# Tuning an antibody against a NifB/NifX family protein

The starting design was an antibody Fv modelled against a NifB/NifX family molybdenum-iron cluster-binding protein from unclassified Theionarchaea. All structures and binding outcomes here were computed, and none was measured.

Target sequence: MKIGIPATGETLEAVIDPRFGRCKFFVIVDTDTMEVRAVSNSGGKAGEGAGIQAAQTLANEDVQAVIGANFGPNAFMTLKYANIKVYNGEGTVLQVIEQFKKGELQEMKGSNVPKKAGQFTR

Starting design: VH: EVQLVQSGAEVKKPGSSVKVSCKASGYTFIHGGISWVRQAPGQGLEWMGEILLYFFKAYYAQKFQGRVTITADESTSTAYMELSSLRSEDTAVYYCARVDDFPRELEYWGQGTLVTVSS VL: NFMLTQPHSVSESPGKTVTISCTRSSGSIRSGYVQWYQQRPGSAPTTVIYRNTERPSGVPDRFSGSIDSSSNSASLTISGLKTEDEADYYCQSGDRNTFYLVFGGGTKLTVL

In silico complex, binder last:
């Protein structure tokens, strides 16, 4: 499974960047092979829409889940529409990957965001 | 320069509805969120809800579920908040504010709209 | 789903230091960034601290923000207190899971 992690650096030892949309790197880990690579986050420079751009970057990398400290609602909705599962985690990339493999991280389900019957804003 | 300009003050009777407008300029309207915050006389700030403009999807504080509707019109760069079944305790200044996706700061505020509910 | 509690009022003399607390009722204070707003009568609030500790351009460096995990609280500290600092101050955070914004109850700062 390919996991994307917003990070301050390019390796497993990097600390998770609390800024999903404005992190410098996404570290992408394949949990089956433990292959690791890093992708620069071009959305980190955006004045507006950084979270949406970051989520699109991960979707283009065929990431199936993201582990991060914080997500804005636009970033979360973009990841959800891309069928990318979202988990909260803190620490180093390696620490959260180990926690994920053990089933210790909680998935953000988005069920706490109220939805109106017959949405009229679209 | 980012600006949020709200509609003028309103006087309403109990049981009626009010719709406040918030016209945005100086930024790309759909790239942000608009939150609505009210303040009763002598009281604190109370978050009511937000519209995610990119998705045109609104969500609300539990207290206001069923009474508040937040909408937007991209062609006019205007957000709206409608509060129904008004009571005297709904007398407040209603603010719109632009919310960044992260860190969820209300960086730009409208001037406020006084809504008075009296019999 | 959580509350932010502030003292109702604080007062202090010009030139002194005041600290306004903001205590989170459930979940960690670190699970959302804390903003602080200043509001003068008849005006909309303006940001004095964002992202726990950051000052917007134009805010004097005598305003500072901090987080204390052990008391589960944020603090706004104003040193070198001036009479123009007399205002209402609100902390604000967001719920990580629901994205709801939560304000503290507000603190009236009086400069005597």
């Amino acid at each position: 499974m390919k996991i994307g992690i917003p990070a301050t650096g390019e390796t497993l030892e990097a600390v998770i960047d609390p800024r999903f949309g404005r992190c410098k790197f996404f570290v992408i880990v394949d949990t089956d092979t433990m292959e690791v690579r890093a992708v620069s986050n071009s959305g980190g420079k955006a004045g507006e829409g950084a979270g949406i751009q970051a989520a699109q970057t991960l979707a283009n990398e065929d990431v199936q889940a993201v582990i991060g400290a914080n997500f804005g609602p636009n970033a979360f909705m973009t990841l959800k529409y891309a069928n990318i599962k979202v988990y909260n985690g803190e620490g180093t990339v390696l620490q959260v990957i180990e926690q994920f493999k053990k089933g210790e991280l909680q998935e953000m389900k988005g069920s706490n965001v109220p939805k109106k019957a017959g949405q009229f804003t679209r | 320069e980012v600006q949020l300009v709200q509609s003028g003050a309103e006087v309403k009777k109990p049981g009626s509805s009010v719709k406040v407008s918030c016209k945005a300029s100086g930024y790309t309207f759909i790239h942000g969120g608009i939150s609505w915050v009210r303040q009763a006389p002598g009281q604190g700030l109370e978050w009511m809800g937000e519209i995610l403009l990119y998705f045109f999807k609104a969500y609300y504080a539990q207290k206001f579920q069923g009474r508040v509707t937040i909408t937007a019109d991209e062609s006019t760069s205007t957000a709206y908040m409608e509060l129904s079944s008004l009571r005297s305790e709904d007398t407040a200044v209603y603010y719109c504010a632009r919310v960044d996706d992260f860190p969820r700061e209300l960086e730009y505020w409208g001037q406020g709209t006084l809504v008075t509910v009296s019999s | 789903n959580f509350m932010l509690t502030q003292p109702h009022s604080v007062s202090e003399s010009p030139g002194k230091t005041v600290t306004i607390s903001c205590t989170r009722s459930s979940g960690s204070i670190r699970s959302g960034y804390v903003q602080w707003y200043q509001q003068r009568p008849g005006s909309a609030p303006t940001t004095v601290i964002y992202r726990n500790t950051e000052r917007p351009s134009g805010v004097p460096d005598r305003f500072s923000g901090s987080i204390d995990s052990s008391s589960n609280s944020a603090s706004l500290t104003i040193s070198g207190l001036k009479t123009e600092d007399e205002a209402d101050y609100y902390c604000q955070s967001g719920d990580r899971n629901t994205f709801y914004l939560v304000f503290g109850g507000g603190t009236k700062l009086t400069v005597l």

H: and L: mark the antibody's heavy and light chains, and residues without a prefix belong to the target. Numbering runs sequentially along each chain.

CDR-H2 lay against the target's helical stretch from Pro73 to Tyr81, while CDR-H3 met the start of that helix and reached Arg19. CDR-L3 spanned from Phe76 to the loop around Asn112, and CDR-H1 touched Glu48. Each variant was made from the running best and compared with it.

## 1. H:Phe102Asp

In CDR-H3, H:Phe102 rested against Arg19 and Asn70. Aspartate improved predicted binding and was carried forward. It only grazed Pro18, Asn70 and Gly72, so an acid may simply have suited the surroundings of the positive Arg19, although no salt bridge appeared.

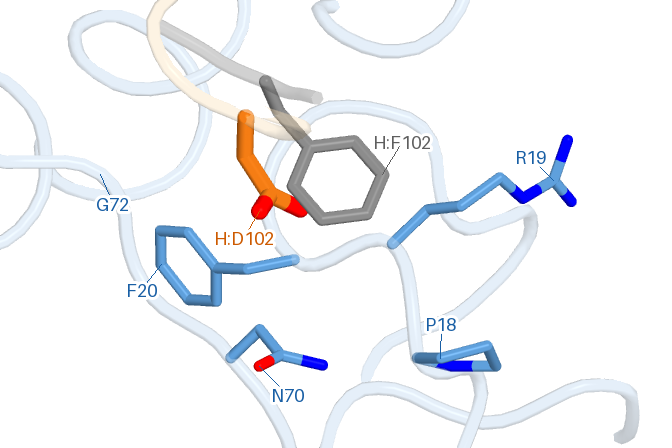
H:Phe102Asp, with the old side chain gray, the new one orange, and target residues including Arg19 and Asn70 blue. Dashes in these pictures mark polar contacts in a single prediction; the discussion ignores those that don't recur across predictions.

## 2. H:Phe55Trp

The ring of H:Phe55 in CDR-H2 lay on Asn74, Met77, Thr78 and Tyr81. The change was predicted to be neutral and was set aside. Tryptophan covered the same helical residues, its extra bulk apparently adding nothing.

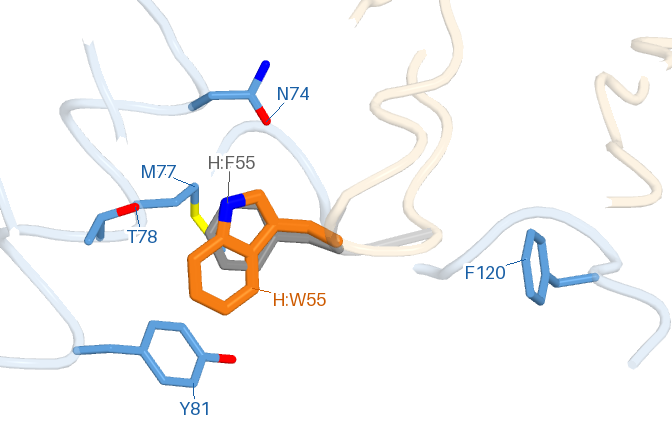
H:Phe55Trp beside Asn74, Met77, Thr78 and Tyr81.

## 3. H:Tyr54Gly

Neighbouring H:Tyr54 leaned on Ile52. With glycine, the design was less likely to bind, by the model, so tyrosine stayed. Glycine merely brushed Asn74, and some CDR-L3 contacts also disappeared. Uncovering the hydrophobic Ile52 probably contributed.

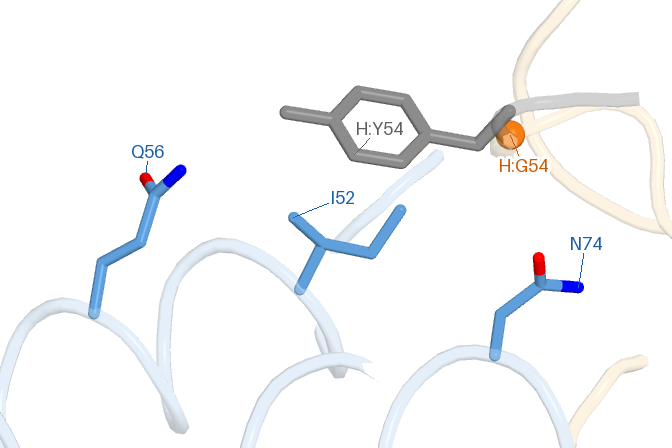
H:Tyr54Gly with Ile52, Gln56 and Asn74.

## 4. L:Phe99Trp

L:Phe99 in CDR-L3 sat among Gly72, Pro73, Phe76, Met108 and Val113. Predicted binding was unchanged, and phenylalanine remained. Tryptophan kept most of that packing and hydrogen-bonded to the Phe71 backbone, but losing contact with Val113, and between L:Arg96 and Asn88, may have offset this.

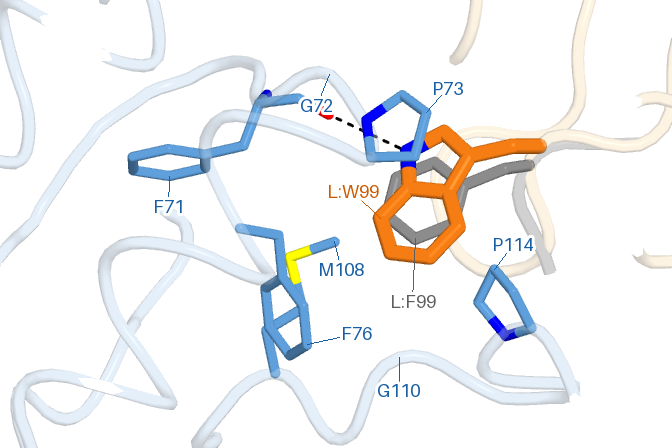
L:Phe99Trp among Phe71, Pro73, Phe76 and Met108.

## 5. H:Gly32Tyr and H:Lys57Ile

H:Gly32 in CDR-H1 had no lasting contact, while H:Lys57 in CDR-H2 touched Pro114. Together the changes gave a predicted gain, and both were kept. Tyrosine met Glu48 and hydrogen-bonded to the Gly47 backbone, and isoleucine lay along Pro114, Lys115 and Lys116. Filling empty space or removing a positive charge near lysines could have helped, but neither change was tested alone.

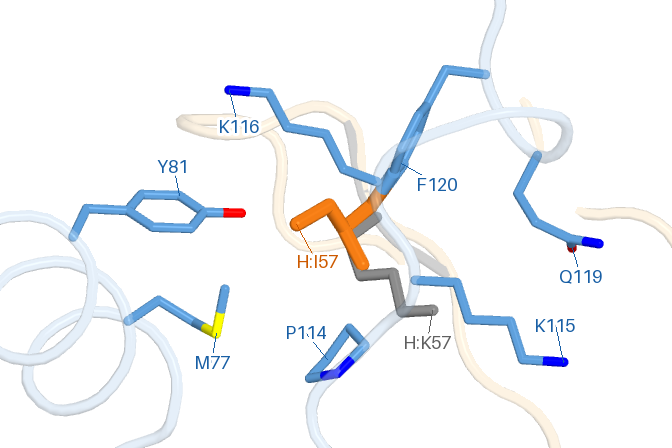
H:Lys57Ile near Pro114, Lys115 and Lys116.

## 6. H:Phe56Asp

H:Phe56 in CDR-H2 scarcely reached Lys116. Aspartate was predicted to be beneficial and joined the running best. Its backbone hydrogen-bonded to Lys116, while H:Tyr54 gained contacts with Phe120 and Arg122. An acid plausibly suited this basic region better than an underused hydrophobic ring.

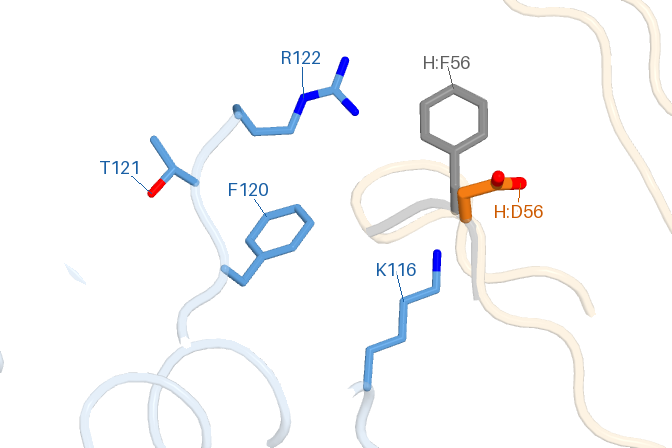
H:Phe56Asp with Lys116, Phe120 and Arg122.

## 7. H:Phe55Gly

H:Phe55 now touched Phe120 as well as the helix. Glycine reduced predicted binding and was dropped. It made no stable contact, and H:Tyr54 lost Phe120 and Arg122, suggesting that the ring both covered the helix and supported its neighbour's interactions.

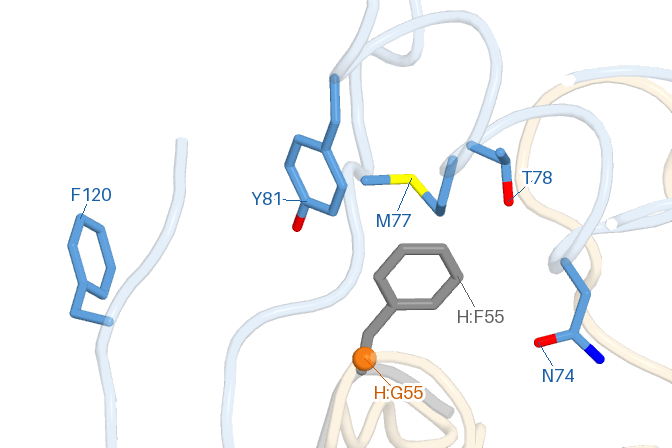
H:Phe55Gly facing Met77, Tyr81 and Phe120.

## 8. L:Tyr33Ser

In CDR-L1, L:Tyr33 lightly brushed Pro18 and Asn70. The serine variant was about as likely to bind, by the model, and was not adopted. Serine fell out of contact, but there was apparently little to lose.

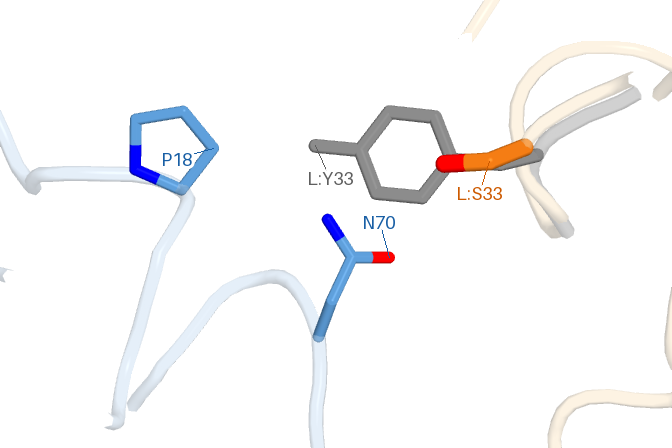
L:Tyr33Ser with Pro18 and Asn70.

## 9. H:Asp101Ile

H:Asp101 in CDR-H3 sat against Gly72 and hydrogen-bonded to the Asn74 side chain and the backbones of Asn74 and Ala75. Isoleucine caused a large predicted loss and was rejected. The variant could not be placed reliably on the target. Backbone NH groups exposed at the start of a helix welcome a carboxylate, and isoleucine's inability to cap them was the likely cause.

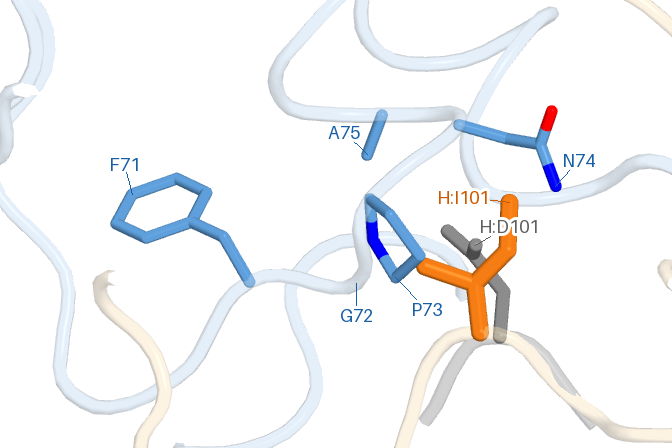
H:Asp101Ile, superimposed on the earlier design's pose, with Gly72, Asn74 and Ala75.

## 10. L:Tyr100Asn

L:Tyr100 in CDR-L3 pressed against Asn112. This variant was more likely to bind, by the model, and became the running best. Asparagine hydrogen-bonded to Asn112, which also gained contacts with H:Tyr59 and the H:Tyr60 backbone, while L:Asn97 paired backbones with Ser111. The smaller polar side chain seemingly let this target loop settle against both chains.

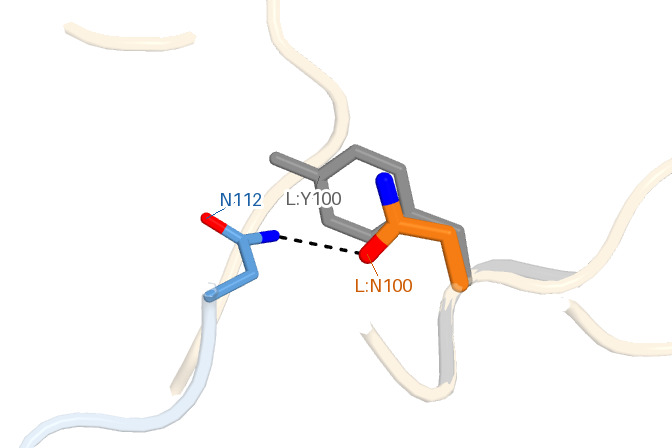
L:Tyr100Asn beside Asn112.

## 11. H:Phe55His

H:Phe55 still covered Asn74, Met77, Thr78, Tyr81 and Phe120. Histidine was predicted to be deleterious and was discarded. It kept the helix contacts and added hydrogen bonds to Asn74 and Thr78, but lost Phe120. Taken with glycine and tryptophan, this suggested that a broad hydrophobic ring mattered more here than hydrogen bonding.

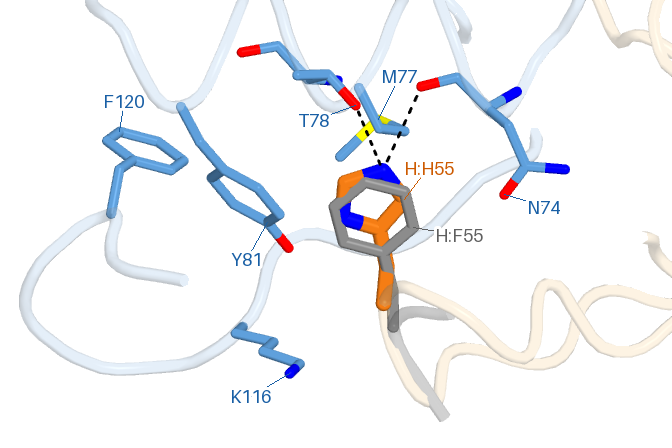
H:Phe55His with Asn74, Thr78, Tyr81 and Phe120.

## 12. H:Gly33Leu

H:Gly33 in CDR-H1 made only glancing contact with Asn74. Leucine left predicted binding unchanged, so glycine stayed. The new side chain reached Pro73, but H:Asp101 lost its hydrogen bond to the Asn74 side chain, perhaps cancelling any benefit.

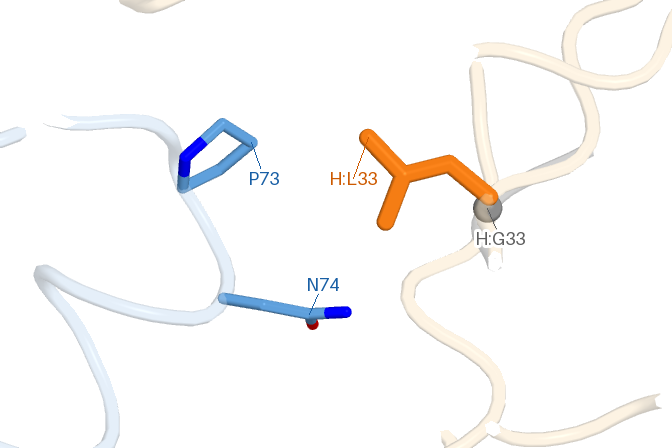
H:Gly33Leu next to Pro73 and Asn74.

## 13. H:Arg104Tyr and L:Asn97Trp

H:Arg104 in CDR-H3 rested on Pro73, and L:Asn97 in CDR-L3 hydrogen-bonded along Lys109, Gly110 and Ser111. Predicted binding was sharply reduced, and neither change was kept. Tyrosine still met Pro73, whereas tryptophan traded the hydrogen bonds for packing against Gln106 and Met108. That lost network was a plausible cause, though removing the arginine may also have mattered.

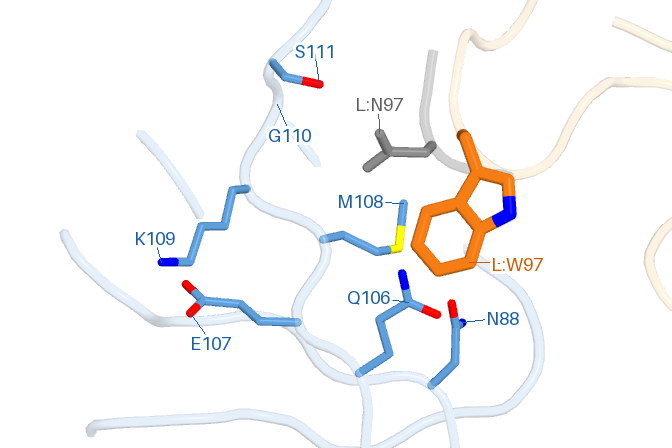
L:Asn97Trp with Gln106, Met108, Lys109, Gly110 and Ser111.

## 14. H:Tyr54Asn

By now H:Tyr54 lay against Ile52, Phe120 and Arg122, hydrogen-bonding to Gln56 and, through its backbone, to Arg122. The result was a predicted loss, so tyrosine remained. Asparagine retained only Ile52, and the salt bridge from framework residue H:Glu74 to Arg122 vanished. Like glycine, it was probably too small for this site.

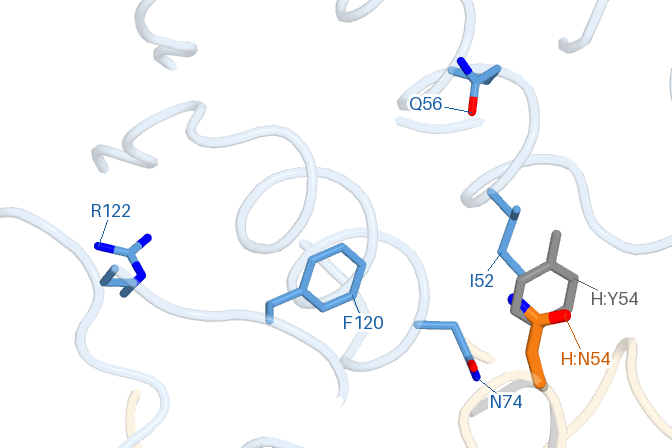
H:Tyr54Asn with Ile52, Gln56, Phe120 and Arg122.

## 15. H:Leu52Val and H:Asp56Ile

Within CDR-H2, H:Leu52 contacted Pro73, while H:Asp56 now just skimmed Lys116. The pair was predicted to be deleterious and was set aside. Valine touched Pro73 and Met77, and isoleucine met Phe120, but H:Tyr54 lost Gln56 and Phe120. Disturbing that tyrosine or removing the acid may have outweighed the new packing, though the two changes could not be separated.

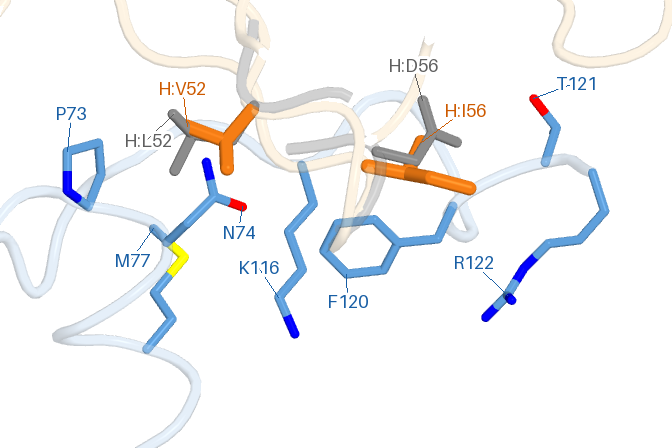
H:Leu52Val and H:Asp56Ile with Pro73, Met77, Lys116 and Phe120.

## 16. H:Tyr59Gly and L:Asn97Ser

H:Tyr59 in CDR-H2 lay on Asn112 and Val113, while L:Asn97 held the same loop from Lys109 to Ser111. By the model, the variant was less likely to bind, and the running best stood. Glycine lost contact and serine only grazed Gly110 and Ser111, so either or both could have loosened the hold on this loop.

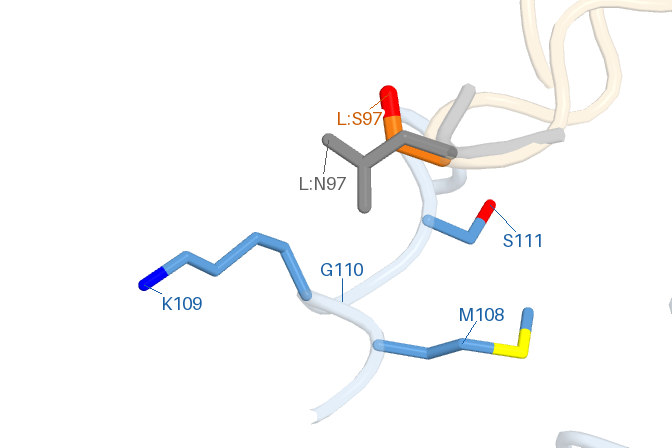
L:Asn97Ser beside Lys109, Gly110 and Ser111.

## 17. L:Ser31Asn

L:Ser31 in CDR-L1 had no persistent partner on the target. The change was predicted to be neutral and was not retained. Asparagine found no partner either, presumably because the position lay outside the interface.

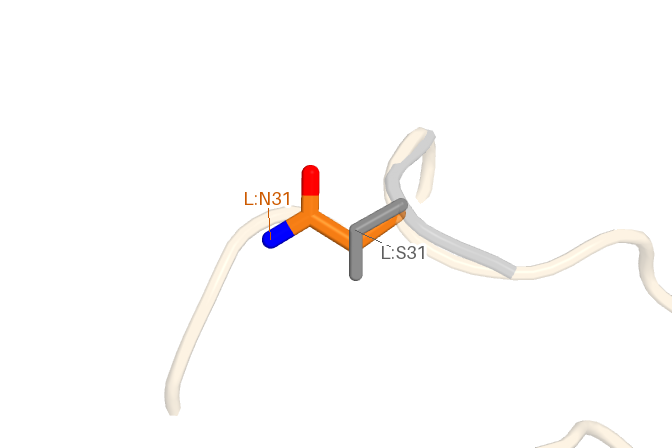
L:Ser31Asn, with no target residue near enough to draw.

## The best design and what the target favors

The overall best carried H:Gly32Tyr, H:Phe56Asp, H:Lys57Ile, H:Phe102Asp and L:Tyr100Asn. Its predicted binding was greatly improved over the start, and its interface was modelled with confidence.

Final design: VH: EVQLVQSGAEVKKPGSSVKVSCKASGYTFIHYGISWVRQAPGQGLEWMGEILLYFDIAYYAQKFQGRVTITADESTSTAYMELSSLRSEDTAVYYCARVDDDPRELEYWGQGTLVTVSS VL: NFMLTQPHSVSESPGKTVTISCTRSSGSIRSGYVQWYQQRPGSAPTTVIYRNTERPSGVPDRFSGSIDSSSNSASLTISGLKTEDEADYYCQSGDRNTFNLVFGGGTKLTVL

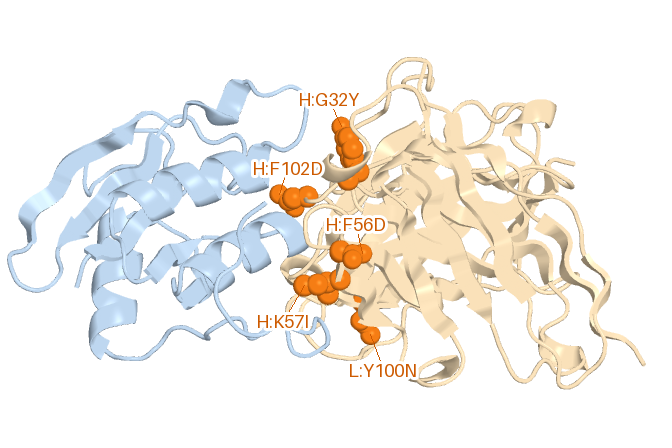
The whole final complex, with the target pale blue, the antibody pale orange, and side chains that differ from the start as orange spheres.

The predictions favored an interface centred on the helix beginning at Pro73, with a carboxylate at H:Asp101 capping the backbone and a large hydrophobic ring at H:Phe55 covering its side. Tryptophan served about as well as phenylalanine there and at L:Phe99. H:Tyr54 extended the aromatic contacts to Ile52, Phe120 and Arg122.

Around this core, the model preferred polar side chains: a compact hydrogen-bonding partner for Asn112 at L:Asn100, and acids near basic target residues at H:Asp56 and H:Asp102. It also favored H:Tyr32 with H:Ile57, and keeping L:Asn97 and H:Tyr59 against the Lys109 to Val113 loop, although that evidence came only from paired changes.

The predictions argued against a hydrophobic replacement for H:Asp101, against shrinking H:Tyr54, and against a smaller or more polar residue in place of H:Phe55. Extra bulk or hydrogen bonds were no guarantee of a predicted gain when existing contacts were given up for them.